A helical minibinder against an Escherichia coli type III secretion system protein

The binder covers a surface of this Escherichia coli type III secretion system protein made of a greasy N-terminal helix, a short strand, and a second helical region that mixes polar and nonpolar side chains. The binder itself has three helices, with a loop leading into the third.

Target sequence: MKYISLLLFILLLCGCKQQELLNHLDQQQANDVLAVLQRHNINAEKKDQGKTGFSIYVEPTDFASAVDWLKIYNLPGKPDIQISQMFPDPTHVIWTQA

Starting binder: SLAALMRANRVIRSVATQLAAFLEDVLNGGLSDEEVKERMRALAKTHLKASKDVIRASKKLAKEDPEINYQALIENYEEVRDALEAVLKALN

Co-folded model of the target and the binder:
């Protein structure tokens, strides 16, 4: 009888708690990360943390797989620190071909 | 390394599956108290080792890739480690 309580406790330790994968993301970064993780069937949640930006949460046992996919896609994208000030131009590809 | 973390994650999933099946065996009866204790000890030891592997791999990865929140993962599995050590003491 008492072993059942201990067994349930051990089962609980296998984890149901969402784990913070990334923080301090802007909206674009967070949405890009979510899209990749969801495409690869990883259950992920975005949380708006207010002034500290967005956080991404995943299941603990998906953590390593999530990191692996993010590395493959080179995400999160680097904050735009050189070119965002001047001309973040969505038509850049078309313009430079001319 | 990330491969070590992925291996540890797979072990923990396997422990969860084995625990669920083991719980069913316990509820159906036919296992002595000694058999239950031994299987619980074995699963707890496997879970403990995997949790330590998660901590070890994550500490290494945190130095290599600070943008991933490995610290939160480490803190979680340090709690799991301590709980499993207490379980193993109780089974002795």
């Amino acid at each position: 009888m008492k072993y059942i309580s201990l067994l349930l406790f051990i089962l609980l330790l296998c984890g149901c708690k969402q784990q913070e994968l990334l923080n301090h993301l802007d909206q674009q970064q967070a949405n890009d990360v979510l899209a990749v993780l969801q495409r690869h069937n990883i259950n992920a949640e975005k949380k708006d943390q207010g002034k500290t930006g967005f956080s991404i949460y995943v299941e603990p046992t998906d953590f390593a797989s999530a990191v692996d996919w993010l590395k493959i896609y080179n995400l999160p994208g680097k904050p735009d620190i050189q070119i965002s000030q001047m001309f973040p131009d969505p038509t850049h590809v078309i313009w430079t071909q001319a | 390394s990330l491969a070590a973390l992925m291996r540890a994650n797979r072990v923990i999933r396997s422990v969860a599956t084995q625990l669920a099946a083991f719980l069913e065996d316990v509820l159906n009866g036919g296992l002595s108290d000694e058999e239950v204790k031994e299987r619980m000890r074995a699963l707890a030891k496997t879970h403990l080792k995997a949790s330590k592997d998660v901590i070890r791999a994550s500490k290494k990865l945190a130095k290599e890739d600070p943008e991933i929140n490995y610290q939160a993962l480490i803190e979680n599995y340090e709690e799991v480690r301590d709980a499993l050590e207490a379980v193993l003491k109780a089974l002795n």

All structures and binding outcomes here are computed predictions, and none comes from an assay. Each step mutates the parent, meaning the best design so far. Residues belong to the binder unless marked as the target's.

Step 1. L2→V + L73→K. L2, in helix 1, rests on target A64, V67 and D68, and L73, in helix 3, on target Q19 and F63. Per the model, binding falls sharply relative to the parent, which stays. The variant has no reliable placement on the target. A charge beside target F63 and a shorter side chain at position 2 could each be responsible.

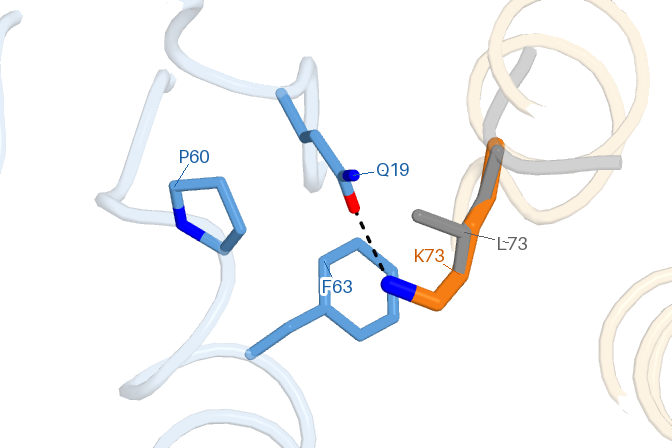
L73→K with target Q19, P60 and F63; in the close-ups, the old side chain is gray, the new one orange and the target's residues blue. Throughout, dashed lines are the polar contacts of just the one model drawn; the text counts only contacts that most of the models share.

Step 2. D33→H + Y70→R. D33, in helix 2, touches target Y3, while Y70, in helix 3, lies against target F63. Predicted affinity is greatly diminished versus the parent, and both mutations are discarded. Again the binding geometry is uncertain. Replacing an aromatic contact with a charged side chain is a plausible cause, though D33→H may contribute.

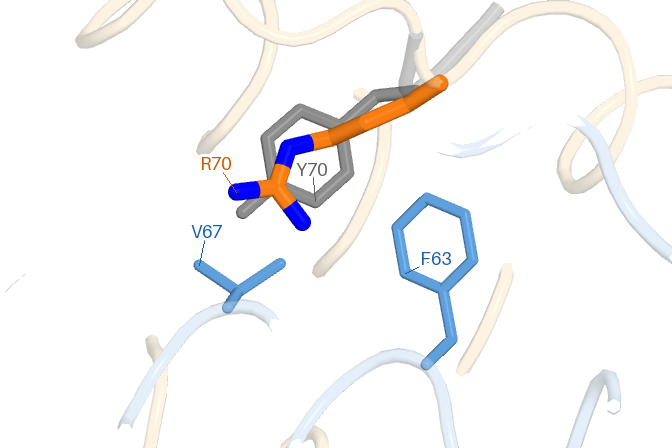
Y70→R with target F63 and V67, the variant laid onto the earlier design's pose.

Step 3. L19→A + E67→Q. L19, in helix 1, contacts target I10 and L11; the loop residue E67 only grazes target L21, L22 and P76. This variant is a keeper, predicted to bind better, and becomes the parent. A19 now meets target L13, and Q67 settles against target P76. F22 gains target I10, V26 gains target L6, and L43 gains target L13. The smaller side chain may let the target's N-terminal helix seat differently, but the credit cannot be divided between the mutations.

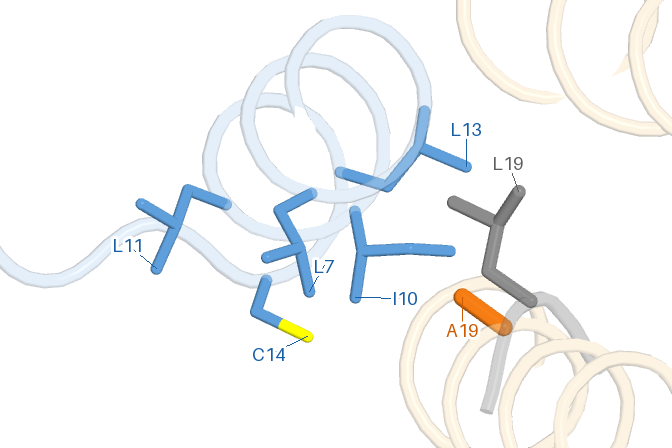
L19→A with target L7, I10, L11, L13 and C14.

Step 4. P66→K. This loop proline has no lasting contact with the target. Modelled binding moves neither up nor down, so the parent stays. The lysine makes no lasting contact either, which probably explains the tolerance. Nearby, I68 picks up target L21, while A72 loses its backbone hydrogen bond to target Q19.

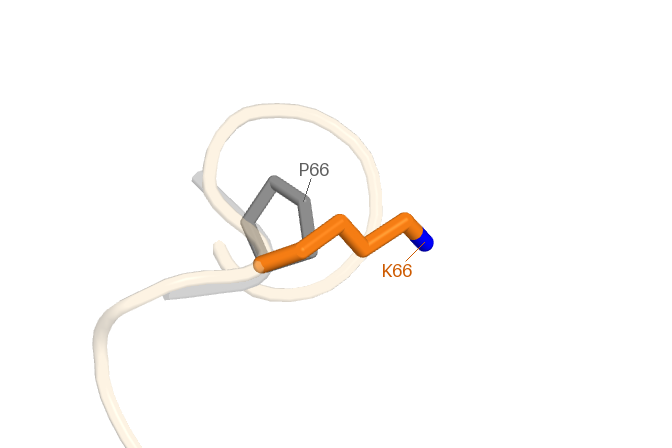
P66→K, with no target residue close enough to be drawn.

Step 5. F22→S + A44→G. F22, in helix 1, covers target L6 and I10, and A44, in helix 2, sits against target F9. Computed affinity is diminished, and the parent is unchanged. S22 no longer holds on to the target, and G44 only brushes target F9. Both mutations strip nonpolar surface from around a hydrophobic helix, and glycine may also destabilize helix 2.

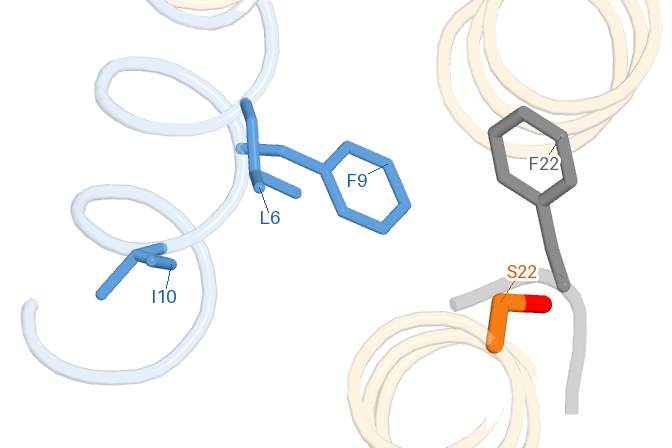
F22→S with target L6, F9 and I10.

Step 6. M40→L + L73→M. M40, in helix 2, reaches target L6 and F9; L73 touches target Q19, P60 and F63. The variant is dropped, with weaker predicted binding. L40 gives up target F9 and M73 gives up target P60. Also lost are F22 against target I10, L43 against target L13, and V80 against target L12. Both swaps preserve hydrophobicity, so shape is the likely problem at one site or both.

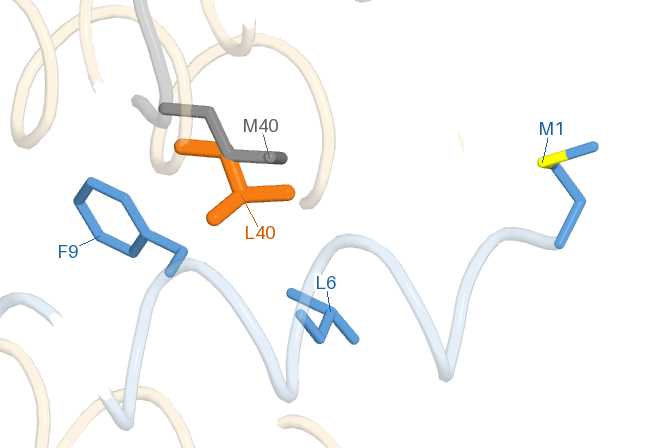
M40→L with target M1, L6 and F9.

Step 7. L5→I + A44→Y. L5, in helix 1, contacts target A64, and A44 contacts target F9. In the model, binding moves downward, and the parent stands. The new residues keep the same partners, but I12 separates from target T61, F22 from target I10, and L43 from target L13. A bulky tyrosine may wedge the helices apart, although the branched isoleucine could also disturb the fit.

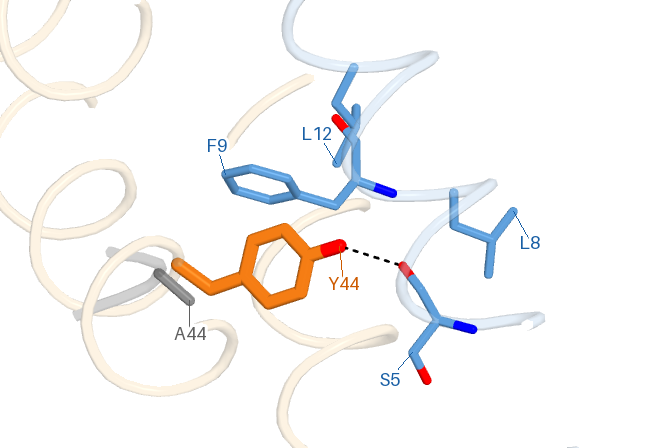
A44→Y with target S5, L8, F9 and L12.

Step 8. Y70→K + L84→F. Both sit in helix 3, Y70 against target F63 and L84 against target L12. Predicted affinity is far below the parent's, so neither is kept. The model finds no convincing way to dock this variant. As in step 2, a charge replaces the ring at position 70, but crowding by F84 is also possible.

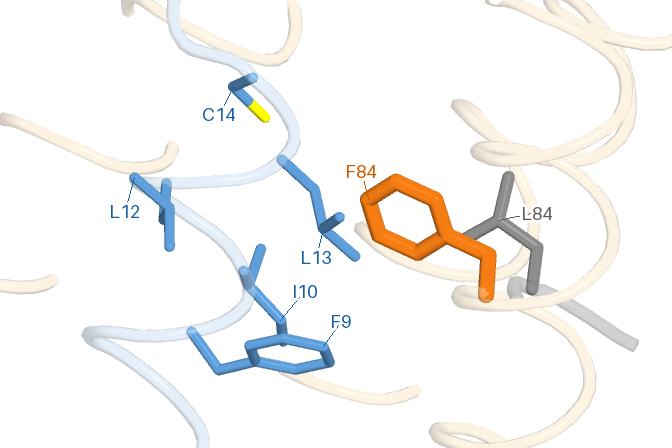
L84→F with target F9, I10, L12, L13 and C14.

Step 9. L73→M, on its own. The parent's leucine spans target Q19, P60 and F63. This variant is expected to bind worse and is dropped. Of those partners, methionine keeps only target F63, and a new contact between I68 and target L21 does not compensate. Leucine's branched tip appears to fit this site better than a flexible, unbranched chain, which may account for some or all of step 6.

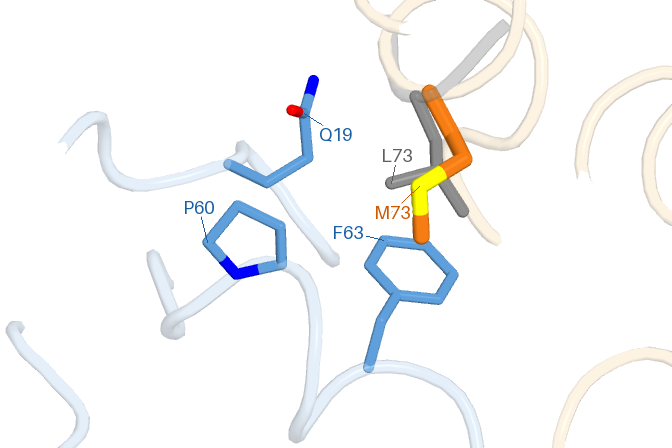
L73→M with target Q19, P60 and F63.

Step 10. N69→G + L73→I. The loop residue N69 hydrogen-bonds to target E20 and pairs backbone to backbone with target L21; L73 touches target Q19, P60 and F63. Modelled binding moves steeply downward, leaving the parent in place. G69 keeps the backbone pairing but loses the bond to target E20, and I73 misses target P60. The R13 salt bridge to target D62 disappears, as do the A72 backbone bond to target Q19 and the I12 contact with target T61. Either mutation might loosen this region.

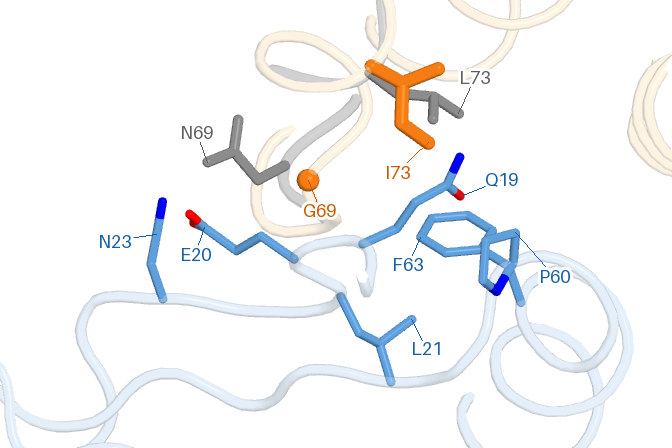
N69→G + L73→I with target Q19, E20, L21, N23, P60 and F63.

Step 11. A19→L + F22→L. In helix 1, A19 touches target L13, and F22 touches target L6 and I10. Computed affinity is reduced, and the parent stays. L19 returns to target I10 and L11, L22 moves to target L7, and D33 and V36 regain target Y3, much as in the starting design. V15 loses target L13 and L23 loses target I10. This suggests that alanine at 19 supports the newer seating of the target helix, though the loss of the F22 ring confounds the comparison.

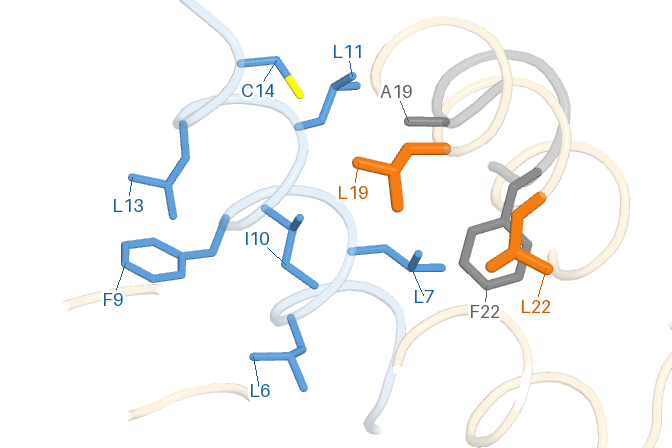
A19→L + F22→L with target L6, L7, F9, I10, L11, L13 and C14.

Step 12. N9→T. N9, in helix 1, rests against target T61. The variant is predicted to bind better and is kept as the new parent. T9 touches the same residue, while I12 loses target T61 and A72 loses its backbone bond to target Q19. Threonine's methyl group may make a snugger fit, but the contacts do not explain the gain.

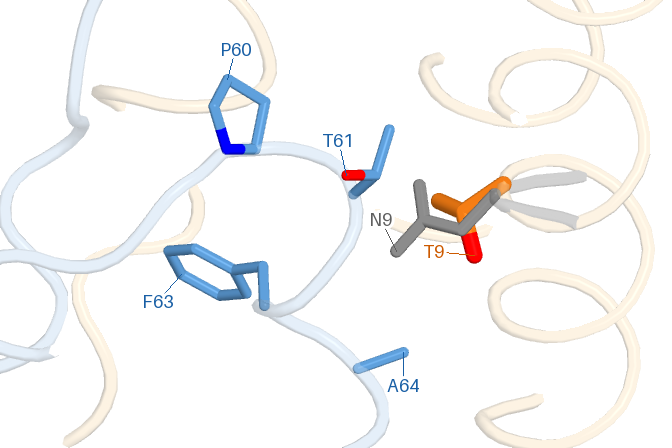
N9→T with target P60, T61, F63 and A64.

Step 13. V15→W. V15, in helix 1, lies against target L13. Per the model, binding declines, and valine stays. The tryptophan reaches target I10, L11 and C14, and the binder shifts on the target. F22 and L23 pick up target L7, but F22 and V26 lose target L6, and A19 loses target L13. The large ring seems to make its own contacts at the expense of its neighbours' fit.

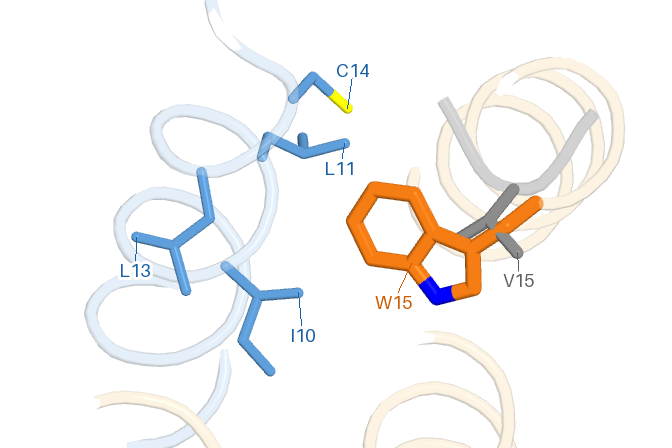
V15→W with target I10, L11, L13 and C14.

Step 14. N69→G + A90→V. N69 bonds to target E20 and L21, whereas A90, late in helix 3, has no persistent partner on the target. Predicted affinity is much diminished, and the pair is discarded. G69 again loses the bond to target E20, and V90 merely skims target L6. Q67 leaves target P76, L73 trades target P60 for Q19, and A72 regains its backbone bond to target Q19. Suspicion falls on the glycine, which is shared with step 10.

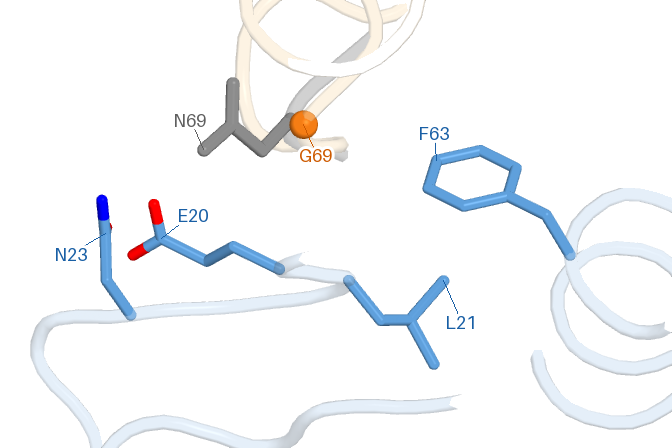
N69→G with target E20, L21, N23 and F63.

Step 15. N69→G + V80→I. N69 holds target E20 and L21, and V80, in helix 3, contacts target L12. This variant is dropped, with far weaker predicted binding. I80 still meets target L12, but the bond to target E20 is gone, and L73 again slides from target P60 to Q19. Glycine probably costs both a polar anchor and some loop rigidity.

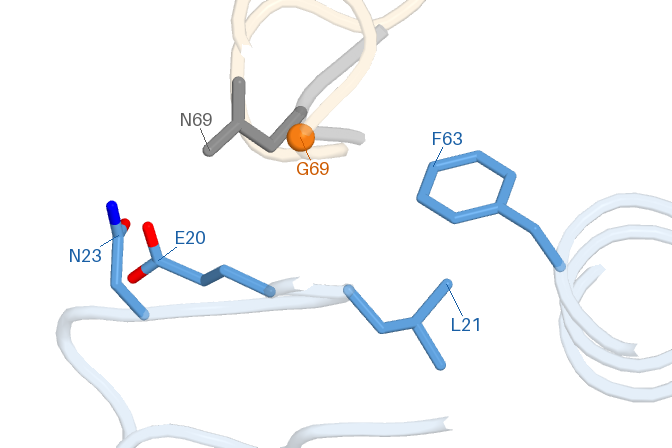
N69→G with target E20, L21, N23 and F63.

Step 16. P66→K + A72→S. P66 has no lasting target contact, and A72, early in helix 3, lightly touches target Q19 and E20. Modelled binding moves upward, and both mutations pass into the new parent. S72 hydrogen-bonds to target Q19 and to the backbone of target E20, and nestles against the latter residue. K66 stays clear of the target, while I68 gains target L21. Since P66→K alone was neutral in an earlier parent, the serine is the likely source of the gain, its small hydroxyl suiting the polar edge of the strand.

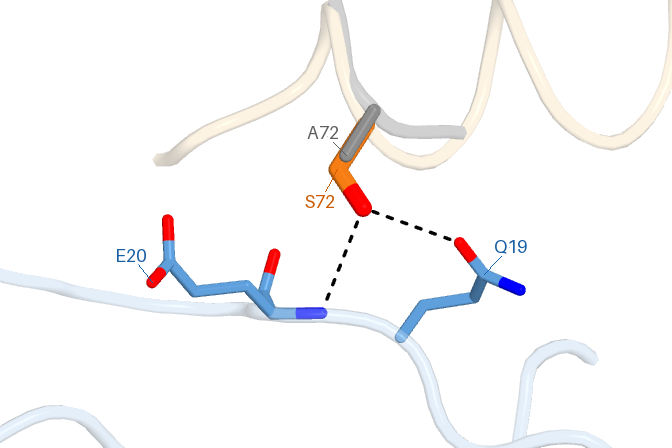
A72→S with target Q19 and E20.

Step 17. Y70→E. The tyrosine lies against target F63. Computed affinity is severely reduced, and the parent is retained. Glutamate hardly reaches target F63, and N76 loses its hydrogen bond to target Q19. This single mutation shows that position 70 matters in the model. With arginine and lysine also present in much poorer variants, the likely need is an uncharged aromatic surface, which neither sign of charge supplies.

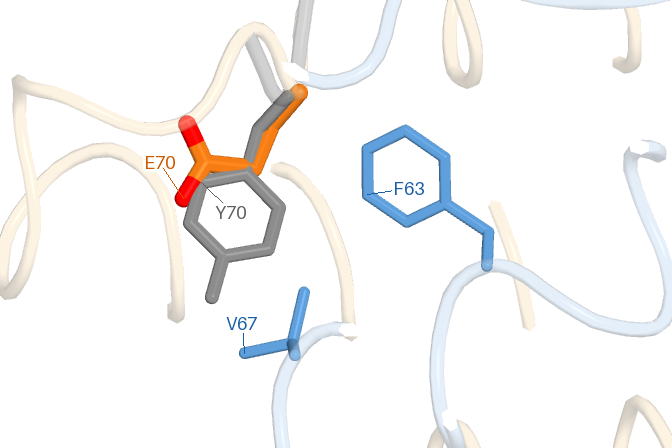
Y70→E with target F63 and V67.

Step 18. L43→I + N69→G. L43, in helix 2, contacts target F9 and L13, and N69 bonds to target E20 and L21. The variant is expected to bind far worse and is dropped. I43 keeps its partners, but G69 lacks the bond to target E20. A19 loses target L13, F22 loses target I10, and I68 loses target L21. N69→G is never tested alone, yet every variant carrying it has a large predicted loss, so it is the probable cause.

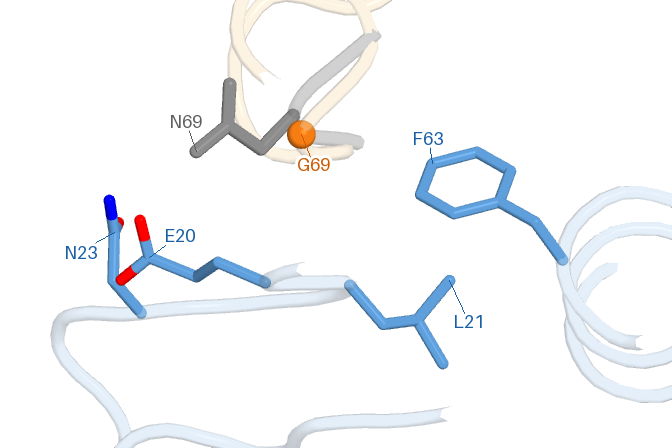
N69→G with target E20, L21, N23 and F63.

The best design is the one from step 16, carrying N9→T + L19→A + P66→K + E67→Q + A72→S. It is predicted to bind far better than the starting design, and its interface is modelled with confidence.

Final binder: SLAALMRATRVIRSVATQAAAFLEDVLNGGLSDEEVKERMRALAKTHLKASKDVIRASKKLAKEDKQINYQSLIENYEEVRDALEAVLKALN

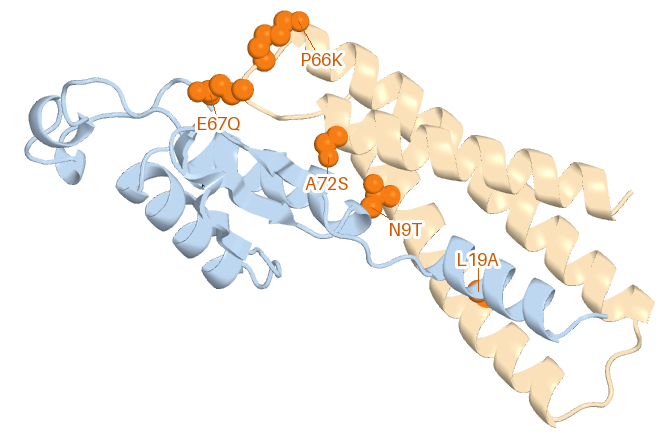
The whole final complex, with the target in pale blue, the binder in pale orange and the side chains that differ from the start as orange spheres.

Around target L6, F9, I10, L12 and L13, the predictions favor a closely fitted nonpolar groove. F22, M40 and L43 supply much of the bulk, V80, L84 and V87 line the helix 3 side, and positions 15, 19 and 44 do best with valine or alanine. At target P60 and F63, they favor an aromatic residue at 70 and leucine at 73, with I68 alongside.

Along the target strand, the predictions favor small polar side chains that can hydrogen-bond: N69 to target E20, and S72 to target Q19 and the E20 backbone, joined by N76 to target Q19. Against target T61, threonine is preferred to asparagine at position 9, and the neighbouring R13 forms a salt bridge with target D62. Position 66 accepts either proline or lysine.

The predictions argue against charge beside target F63, glycine at 69, large rings at the groove's small positions, and the assumption that one hydrophobic side chain can stand in for another of similar size.